# Nanobody substitutions against a HicB-like antitoxin

The target was the HicB-like antitoxin of toxin-antitoxin system domain-containing protein.

Target sequence: MFIPAALHKDEHSAYGVTIPDLPGCFSCGDTVEEAVANARSAAYMHIDGMIEDGGFKNLAVSSIADLSQEPDYHGATWVMIEIDPAKISRQQIRFNVSWPQYLLDRVDEYTSANHETRSGFLAKAALLTMNQA

Starting nanobody, numbered sequentially along the chain: QVQLVESGGGLVQAGGSLRLSCAASGFISNVVMMRWYRQAPGKEREWVAAINPQYGITYYADSVKGRFTISRDNAKNTVYLQMNSLKPEDTAVYYCNVIVIKTPTSFRSYWGQGTQVTVSA

Computed backbone of the complex, before any changes:
Amino acid sequence: MFIPAALHKDEHSAYGVTIPDLPGCFSCGDTVEEAVANARSAAYMHIDGMIEDGGFKNLAVSSIADLSQEPDYHGATWVMIEIDPAKISRQQIRFNVSWPQYLLDRVDEYTSANHETRSGFLAKAALLTMNQA
Amino acid sequence: QVQLVESGGGLVQAGGSLRLSCAASGFISNVVMMRWYRQAPGKEREWVAAINPQYGITYYADSVKGRFTISRDNAKNTVYLQMNSLKPEDTAVYYCNVIVIKTPTSFRSYWGQGTQVTVSA
């Protein structure tokens, strides 16, 4: 799905991004490409937080034609940001695992060397395994 | 009015570590991004790392990935840069930058005065 974002450049040389349909979701970058990429990451995290709080049921998408008439957005440049509903994190679930110690030690060596967590490693490994041909 | 104060710079041998701090004084709200930049003599200022404090998302320049870690203290509006495995190429004045939102189409940038980091061979 695509949502509108207001892109603007202030005199302090950073591109700022506001996402009107996600109130309070802001981002910035030194280039347009960086600002938009950072805004997409912020949007996913913002939607996750709304789901966790129980206040998010459906993302309403406003039209740029309507938004551009609002005084707060006068003169904004508009871009569409793609949001993949399948990539939205729903909830963090805690569960227990029982592994041989030698396996846990190897995982801890790997995650430490790669700046990952046990939870992040497990999620990545599960996705890789499920997506194998 | 926001004032940014960097600290933790100094002289260190190659392979060493330093931790930079940037504390915001005065009232600060609606922070979008906290960033570190550096400028070596005769070179353009370059971006090093950033954190979006609302979401905890961190970003790094390729030249520092795996060696530097940006973090913040939510309670104190303080951002840190942990610099490990320092190289002579990391020698620069390091600047703290904070971007705040004033209106949906107005973002304000604040800069610190910088702290010197010198890495000897």
């Amino acid at each position: 799905m695509f949502i509108p974002a207001a892109l603007h450049k202030d005199e302090h040389s950073a591109y700022g991004v506001t996402i009107p349909d996600l109130p309070g979701c802001f981002s910035c970058g030194d280039t347009v490409e960086e600002a938009v990429a950072n805004a997409r990451s912020a949007a996913y995290m913002h939607i996750d937080g709304m789901i966790e709080d129980g206040g998010f049921k459906n993302l309403a998408v406003s039209s740029i034609a309507d938004l551009s008439q609002e005084p707060d957005y006068h003169g904004a440049t508009w871009v569409m940001i793609e949001i993949d509903p399948a990539k939205i994190s729903r909830q963090q679930i805690r569960f227990n695992v029982s592994w041989p110690q030698y396996l846990l030690d190897r995982v801890d060596e790997y995650t430490s060397a790669n700046h990952e967590t046990r939870s992040g490693f497990l999620a990545k490994a599960a996705l890789l395994t499920m997506n194998q041909a | 009015q926001v004032q940014l104060v960097e600290s933790g710079g100094g002289l260190v041998q190659a392979g060493g570590s330093l931790r930079l701090s940037c504390a915001a004084s005065g009232f600060i709200s609606n922070v979008v991004m906290m960033r570190w930049y550096r400028q070596a003599p005769g070179k353009e200022r370059e971006w090093v790392a950033a954190i979006n404090p609302q979401y905890g998302i961190t970003y790094y320049a390729d030249s520092v990935k795996g060696r530097f870690t940006i973090s913040r203290d939510n309670a104190k509006n303080t951002v840190y840069l942990q610099m490990n495995s320092l190289k002579p190429e990391d020698t620069a004045v390091y600047y703290c930058n904070v971007i705040v939102i004033k209106t949906p189409t107005s973002f304000r940038s604040y800069w610190g005065q910088g702290t010197q980091v010198t890495v000897s061979a």

All structures and outcomes were computed rather than measured, with each effect judged by comparing predicted interfaces.

## 1. Val32 to Pro

Changing binder Val32 to Pro in CDR1 gave a far poorer predicted binder than the starting design, which remained the reference. Valine lay against target strand residues Phe26, Ser27 and Cys28, whereas proline no longer reached Cys28. Its ring may also have constrained the loop unfavorably.

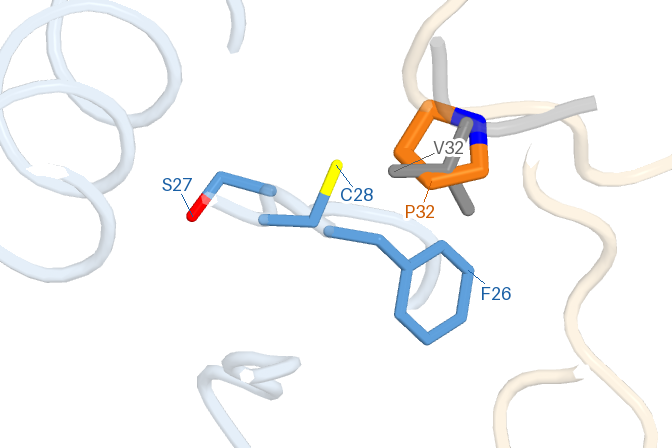
Val32 to Pro beside target Phe26, Ser27 and Cys28, with the old side chain gray, the new one orange and the target blue. Only one of the repeated predictions is pictured each time, with dashes for its possible hydrogen bonds; the description keeps to bonds found in a majority of the models.

## 2. Tyr55 to Trp, Pro104 to Ala, Arg108 to Gly

This candidate came out far behind in the prediction. Binder Tyr55 had rested against target Cys25, Ala42, Met45 and His46, hydrogen-bonding to the histidine. Binder Pro104 had engaged target Thr18, Asp72 and Tyr73, while binder Arg108 only grazed the surface. The candidate could not be placed reliably, so its contacts offered no explanation.

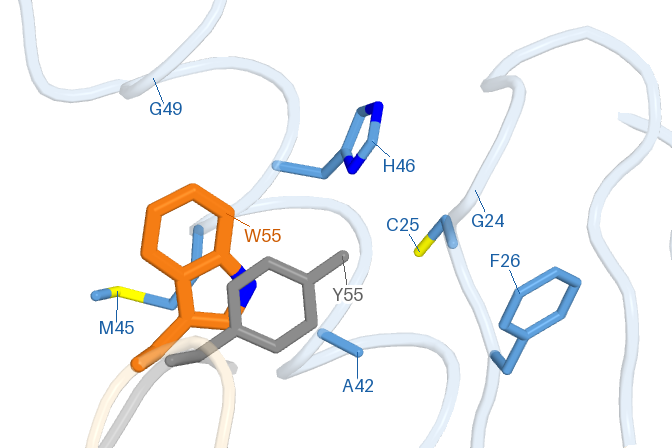
Tyr55 to Trp, overlaid on the reference pose, near target Cys25, Ala42, Met45 and His46.

## 3. Asn52 to Tyr, Tyr59 to Gln, Phe107 to Val

The modelled interface deteriorated sharply. Tyr52 reached target Ser27, but Gln59 only brushed target Asn38, and Val107 lost phenylalanine's contact with target Gly16. Binder Val32 also left target Cys28, and binder Gln54 lost its hydrogen bond to target Gly24. No single substitution could be blamed.

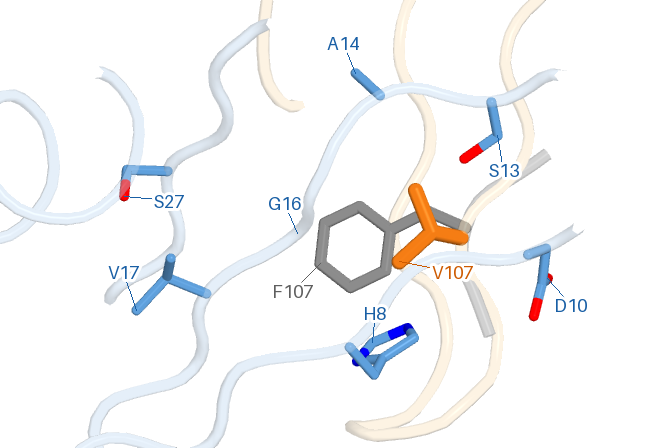
Phe107 to Val near target His8, Asp10 and Gly16.

## 4. Phe107 to Trp, Ser109 to Ala

This CDR3 pair was computed to be favorable and became the reference. The larger indole kept target His8 and Gly16 and extended to Val17 and Thr18. Ala109 settled against target Ser13, whereas serine had skimmed target His12. Broader packing may have outweighed the loss of binder Pro104's backbone hydrogen bond to target Thr18.

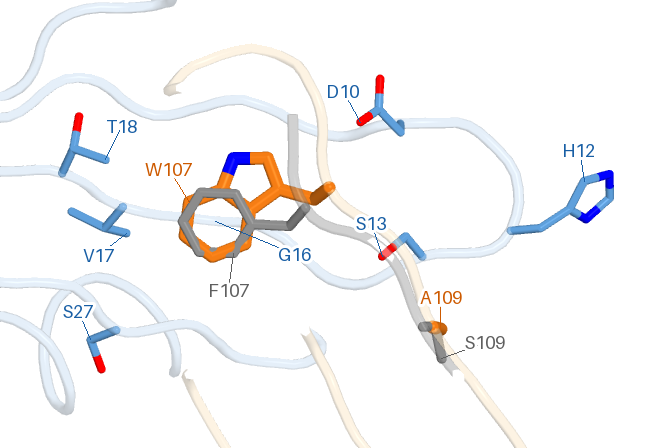
Phe107 to Trp and Ser109 to Ala near target Ser13, Gly16, Val17 and Thr18.

## 5. Gln54 to Arg

The predicted effect of Gln54 to Arg in CDR2 was positive, and it was carried forward. Arginine preserved the hydrogen bond to the backbone of target Gly24 and added packing there, plausibly because its longer chain could lie along a surface that glycine leaves open.

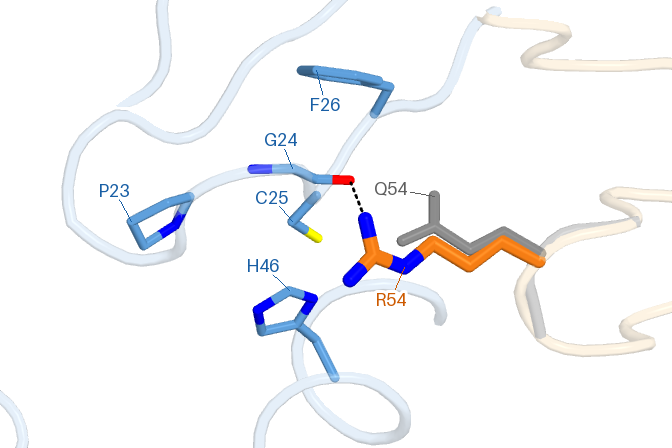
Gln54 to Arg near target Pro23, Gly24 and Cys25.

## 6. Trp107 to Phe

Returning Trp107 to Phe left the prediction about level, and the reference kept tryptophan. Phenylalanine traded target Val17 and Thr18 for His8, Phe26 and Cys28, and its backbone gained a hydrogen bond to target Ser13. Binder Pro104 and Ser106 also bonded to target Thr18 and Asp10, respectively. Gains and losses apparently balanced.

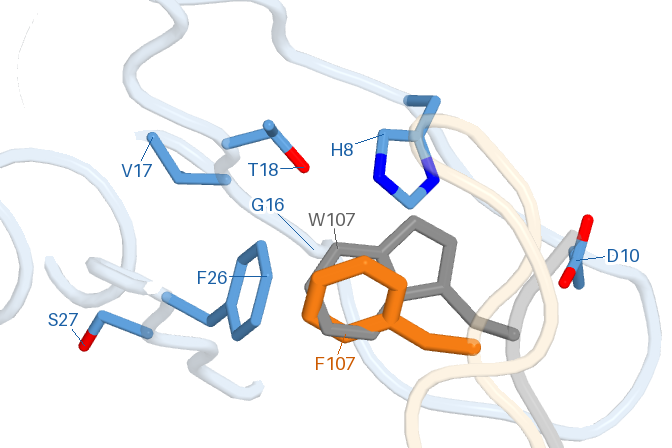
Trp107 to Phe among target His8, Gly16, Val17, Thr18 and Phe26.

## 7. Ala109 to Ser

Reverting Ala109 to Ser was computed to be roughly neutral, so alanine stayed. Both small side chains sat against target Ser13. Since neither reversal alone had a clear cost, the gain in candidate 4 could not be assigned to either substitution.

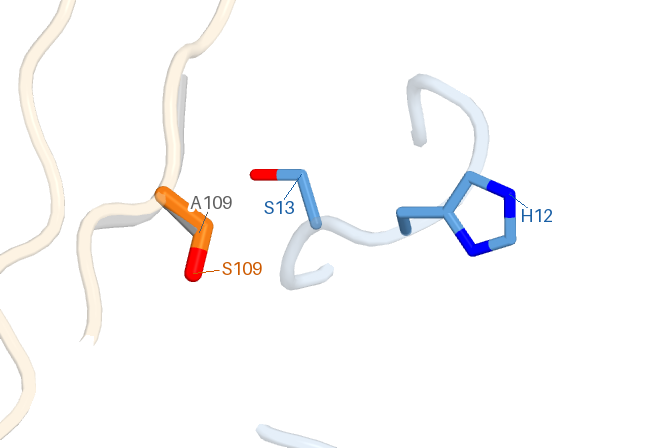
Ala109 to Ser near target His12 and Ser13, with the old binder overlaid on the new pose.

## 8. Asn52 to Asp, Tyr55 to Phe, Tyr59 to Phe

Together these made a much poorer predicted binder, with no dependable placement on the target. In the reference, binder Asn52 hydrogen-bonded to the backbone of target Phe26, and binder Tyr55 to target His46. Aspartate lacks asparagine's donor group and phenylalanine lacks tyrosine's hydroxyl, so losing those bonds was a possible cause.

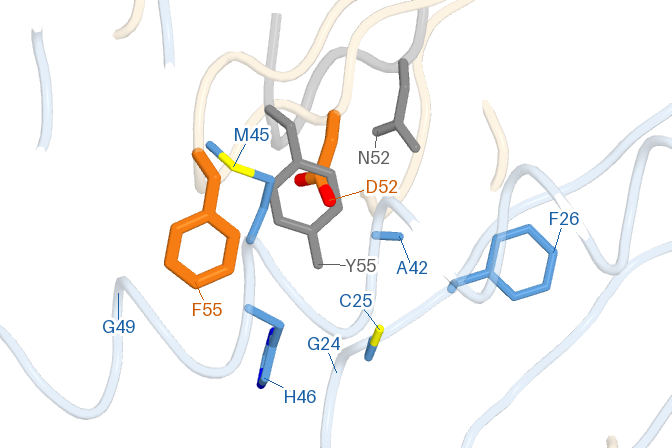
Tyr55 to Phe and Asn52 to Asp near target Cys25, Phe26 and His46.

## 9. Val32 to Ile, Asn52 to Ser, Arg108 to Glu

The predicted effect was strongly negative. The nanobody shifted, leaving Ile32 on target Phe26 but off Ser27, and neither Ser52 nor Glu108 held a consistent contact. Binder Arg54 lost its bond to target Gly24, and binder Tyr55 withdrew from target Cys25 and Ala42, suggesting that CDR2 had been partly unseated.

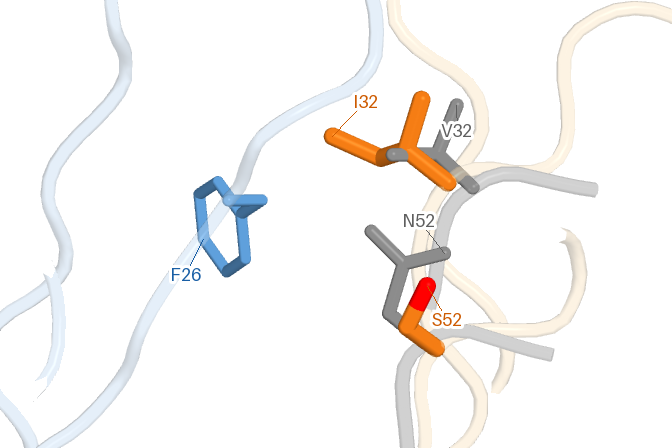
Val32 to Ile and Asn52 to Ser beside target Phe26, with the old binder overlaid on the new pose.

## 10. Tyr59 to Gln, Ile101 to Val, Trp107 to Phe

This combination came out ahead in the prediction and replaced the reference. The Gln59 amide hydrogen-bonded to target Asn38, where tyrosine had simply packed, and Val101 still touched target Phe26. Phe107 covered target His8, Gly16, Val17 and Phe26, while its backbone bond moved from target Asp10 to Ser13.

Binder Pro104 gained backbone bonds to target His8 and Thr18, and binder Ser106 bonded to target Asp10. The smaller CDR3 side chains may have let the loop seat more closely, though the contributions were not separated.

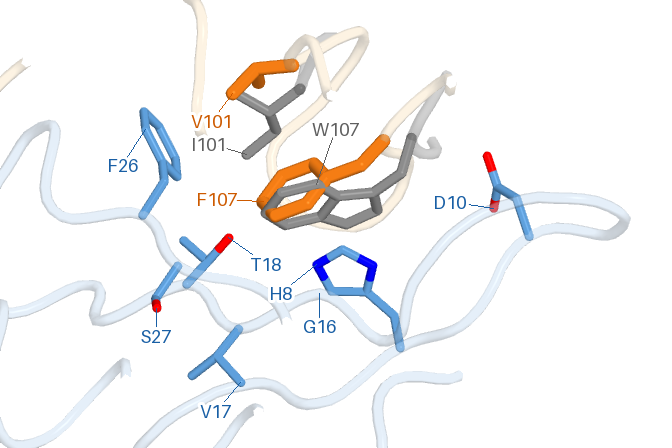
Trp107 to Phe and Ile101 to Val near target His8, Gly16, Val17 and Phe26.

## 11. Arg54 to Asn, Ile57 to Leu, Pro104 to Asn

The modelled interface held about even, and the reference stood. Asn54 lost the interactions with target Gly24, while Leu57 preserved packing on target helix residues Ser41 and Met45. Asn104 retained proline's backbone bonds and leaned on target Thr18 instead of Asp72. The contacts did not explain why losing arginine had no net cost.

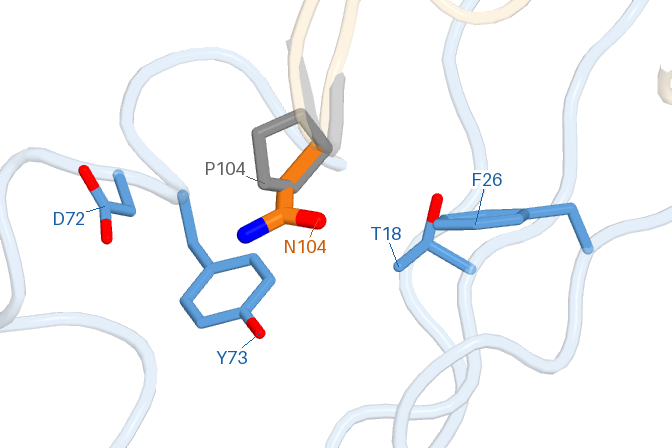
Pro104 to Asn near target Thr18, Asp72 and Tyr73.

## 12. Arg54 to Gln, Ala109 to Phe

This pair was computed to be highly unfavorable. Gln54 kept the bond to target Gly24 but lost the packing, undoing candidate 5. Phe109 lay on target Asp10 and Ala14 instead of Ser13. Its bulk may have displaced neighbors, since binder Asn52 and Pro104 lost their bonds to target Phe26 and His8, respectively.

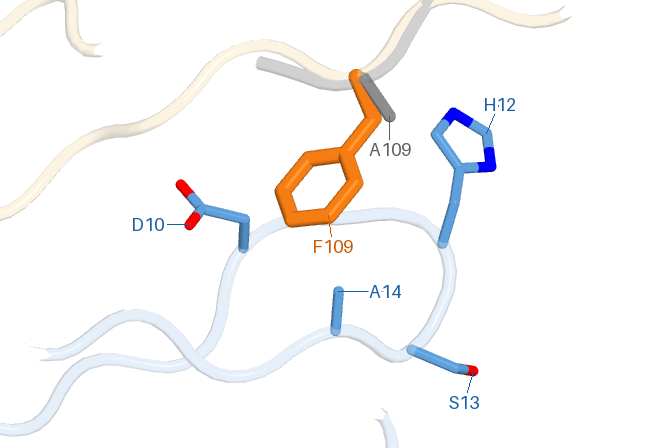
Ala109 to Phe near target Asp10, Ser13 and Ala14.

## 13. Phe107 to Trp

On its own, Phe107 to Trp fell far behind in the prediction. The ring touched the same target residues, but its backbone bond switched from target Ser13 to Asp10, and binder Pro104 lost its bonds to target His8 and Thr18. The two aromatics had been comparable in candidate 6, so the preference probably depended on binder Gln59, Val101 or both.

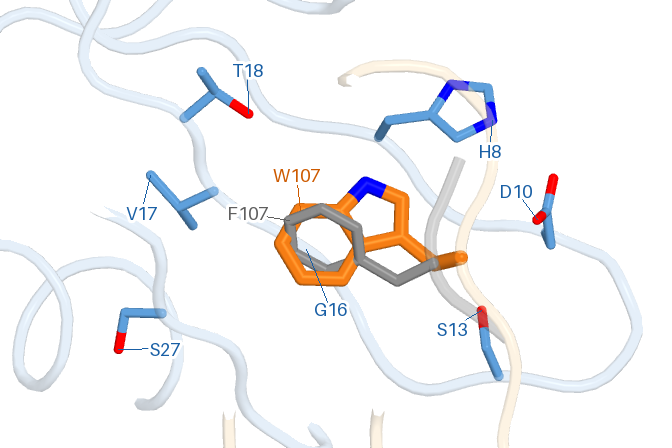
Phe107 to Trp near target His8, Asp10, Ser13 and Thr18.

## 14. Val32 to Ile, Thr105 to Lys

With these substitutions the modelled interface deteriorated greatly. Ile32 kept valine's partners. Lys105 lost threonine's hydrogen bonds to target His8 and Asp72 and its packing on target Tyr73, and binder Asn52 and Pro104 lost bonds too. A long, charged chain may have fitted this turn poorly, although isoleucine could also have contributed.

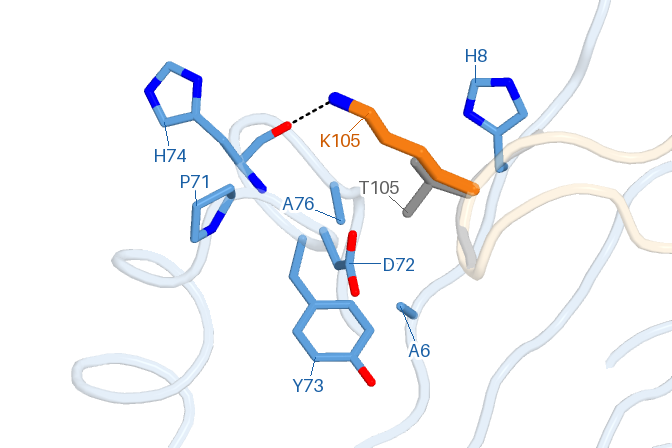
Thr105 to Lys near target His8, Asp72 and Tyr73.

## 15. Tyr55 to Thr, Ile57 to Arg

The result was a far poorer predicted binder whose position on the target was uncertain. Binder Tyr55 and Ile57 had jointly covered the target helix around Met45. Shrinking one and charging the other may have removed that largely nonpolar cover.

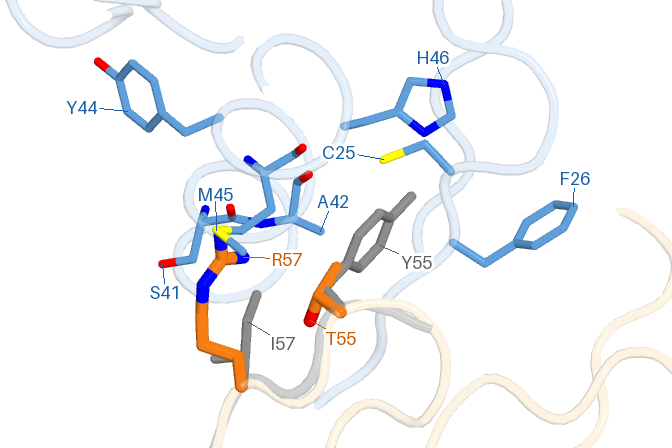
Ile57 to Arg and Tyr55 to Thr, overlaid on the reference pose, near target Ser41, Met45 and His46.

## 16. Ile99 to Val, Arg108 to Lys

The predicted effect was negligible, and neither substitution was kept. Val99 held target Cys28 but no longer reached Ala14, while Lys108, like arginine, only skirted target Ser13.

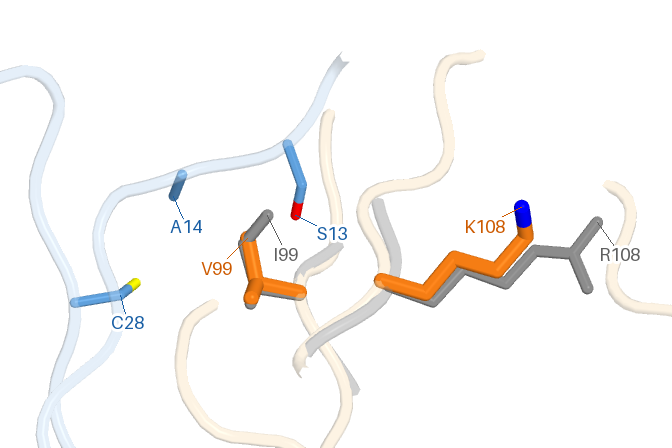
Ile99 to Val and Arg108 to Lys near target Ser13, Ala14 and Cys28.

## The final design and the target's preferences

Candidate 10 was the best overall, a far better predicted binder than the start, with a confidently modelled interface. It carried Gln54 to Arg, Tyr59 to Gln, Ile101 to Val and Ser109 to Ala.

Final sequence: QVQLVESGGGLVQAGGSLRLSCAASGFISNVVMMRWYRQAPGKEREWVAAINPRYGITQYADSVKGRFTISRDNAKNTVYLQMNSLKPEDTAVYYCNVIVVKTPTSFRAYWGQGTQVTVSA

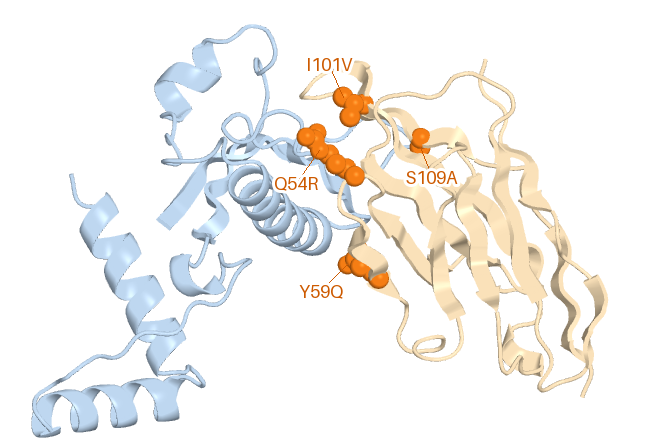
The final complex, with the target pale blue, the binder pale orange and side chains that differ from the start as orange spheres.

The predictions favored nonpolar binder side chains at Val32, Met33, Ile99 and Val101 over the target strand from Phe26 to Cys28. Beside them, binder Arg35 formed a salt bridge and framework Tyr37 a hydrogen bond with target Asp30, though neither was varied.

In CDR2, they favored Tyr55 and an aliphatic residue at 57 against the target helix, with hydrogen-bonding side chains at Asn52, Arg54 and Gln59. In CDR3, they favored an aromatic ring at 107, phenylalanine in the final setting, a small residue at 109, and intact hydrogen bonds from binder positions 104 to 106.

The clearest things to avoid were proline at binder position 32 and tryptophan at 107 alongside Gln59 and Val101. Replacing binder Asn52 or Tyr55, or introducing Ile32, Arg57, Lys105, Val107 or Phe109, accompanied large predicted losses, but each was tested only in combination.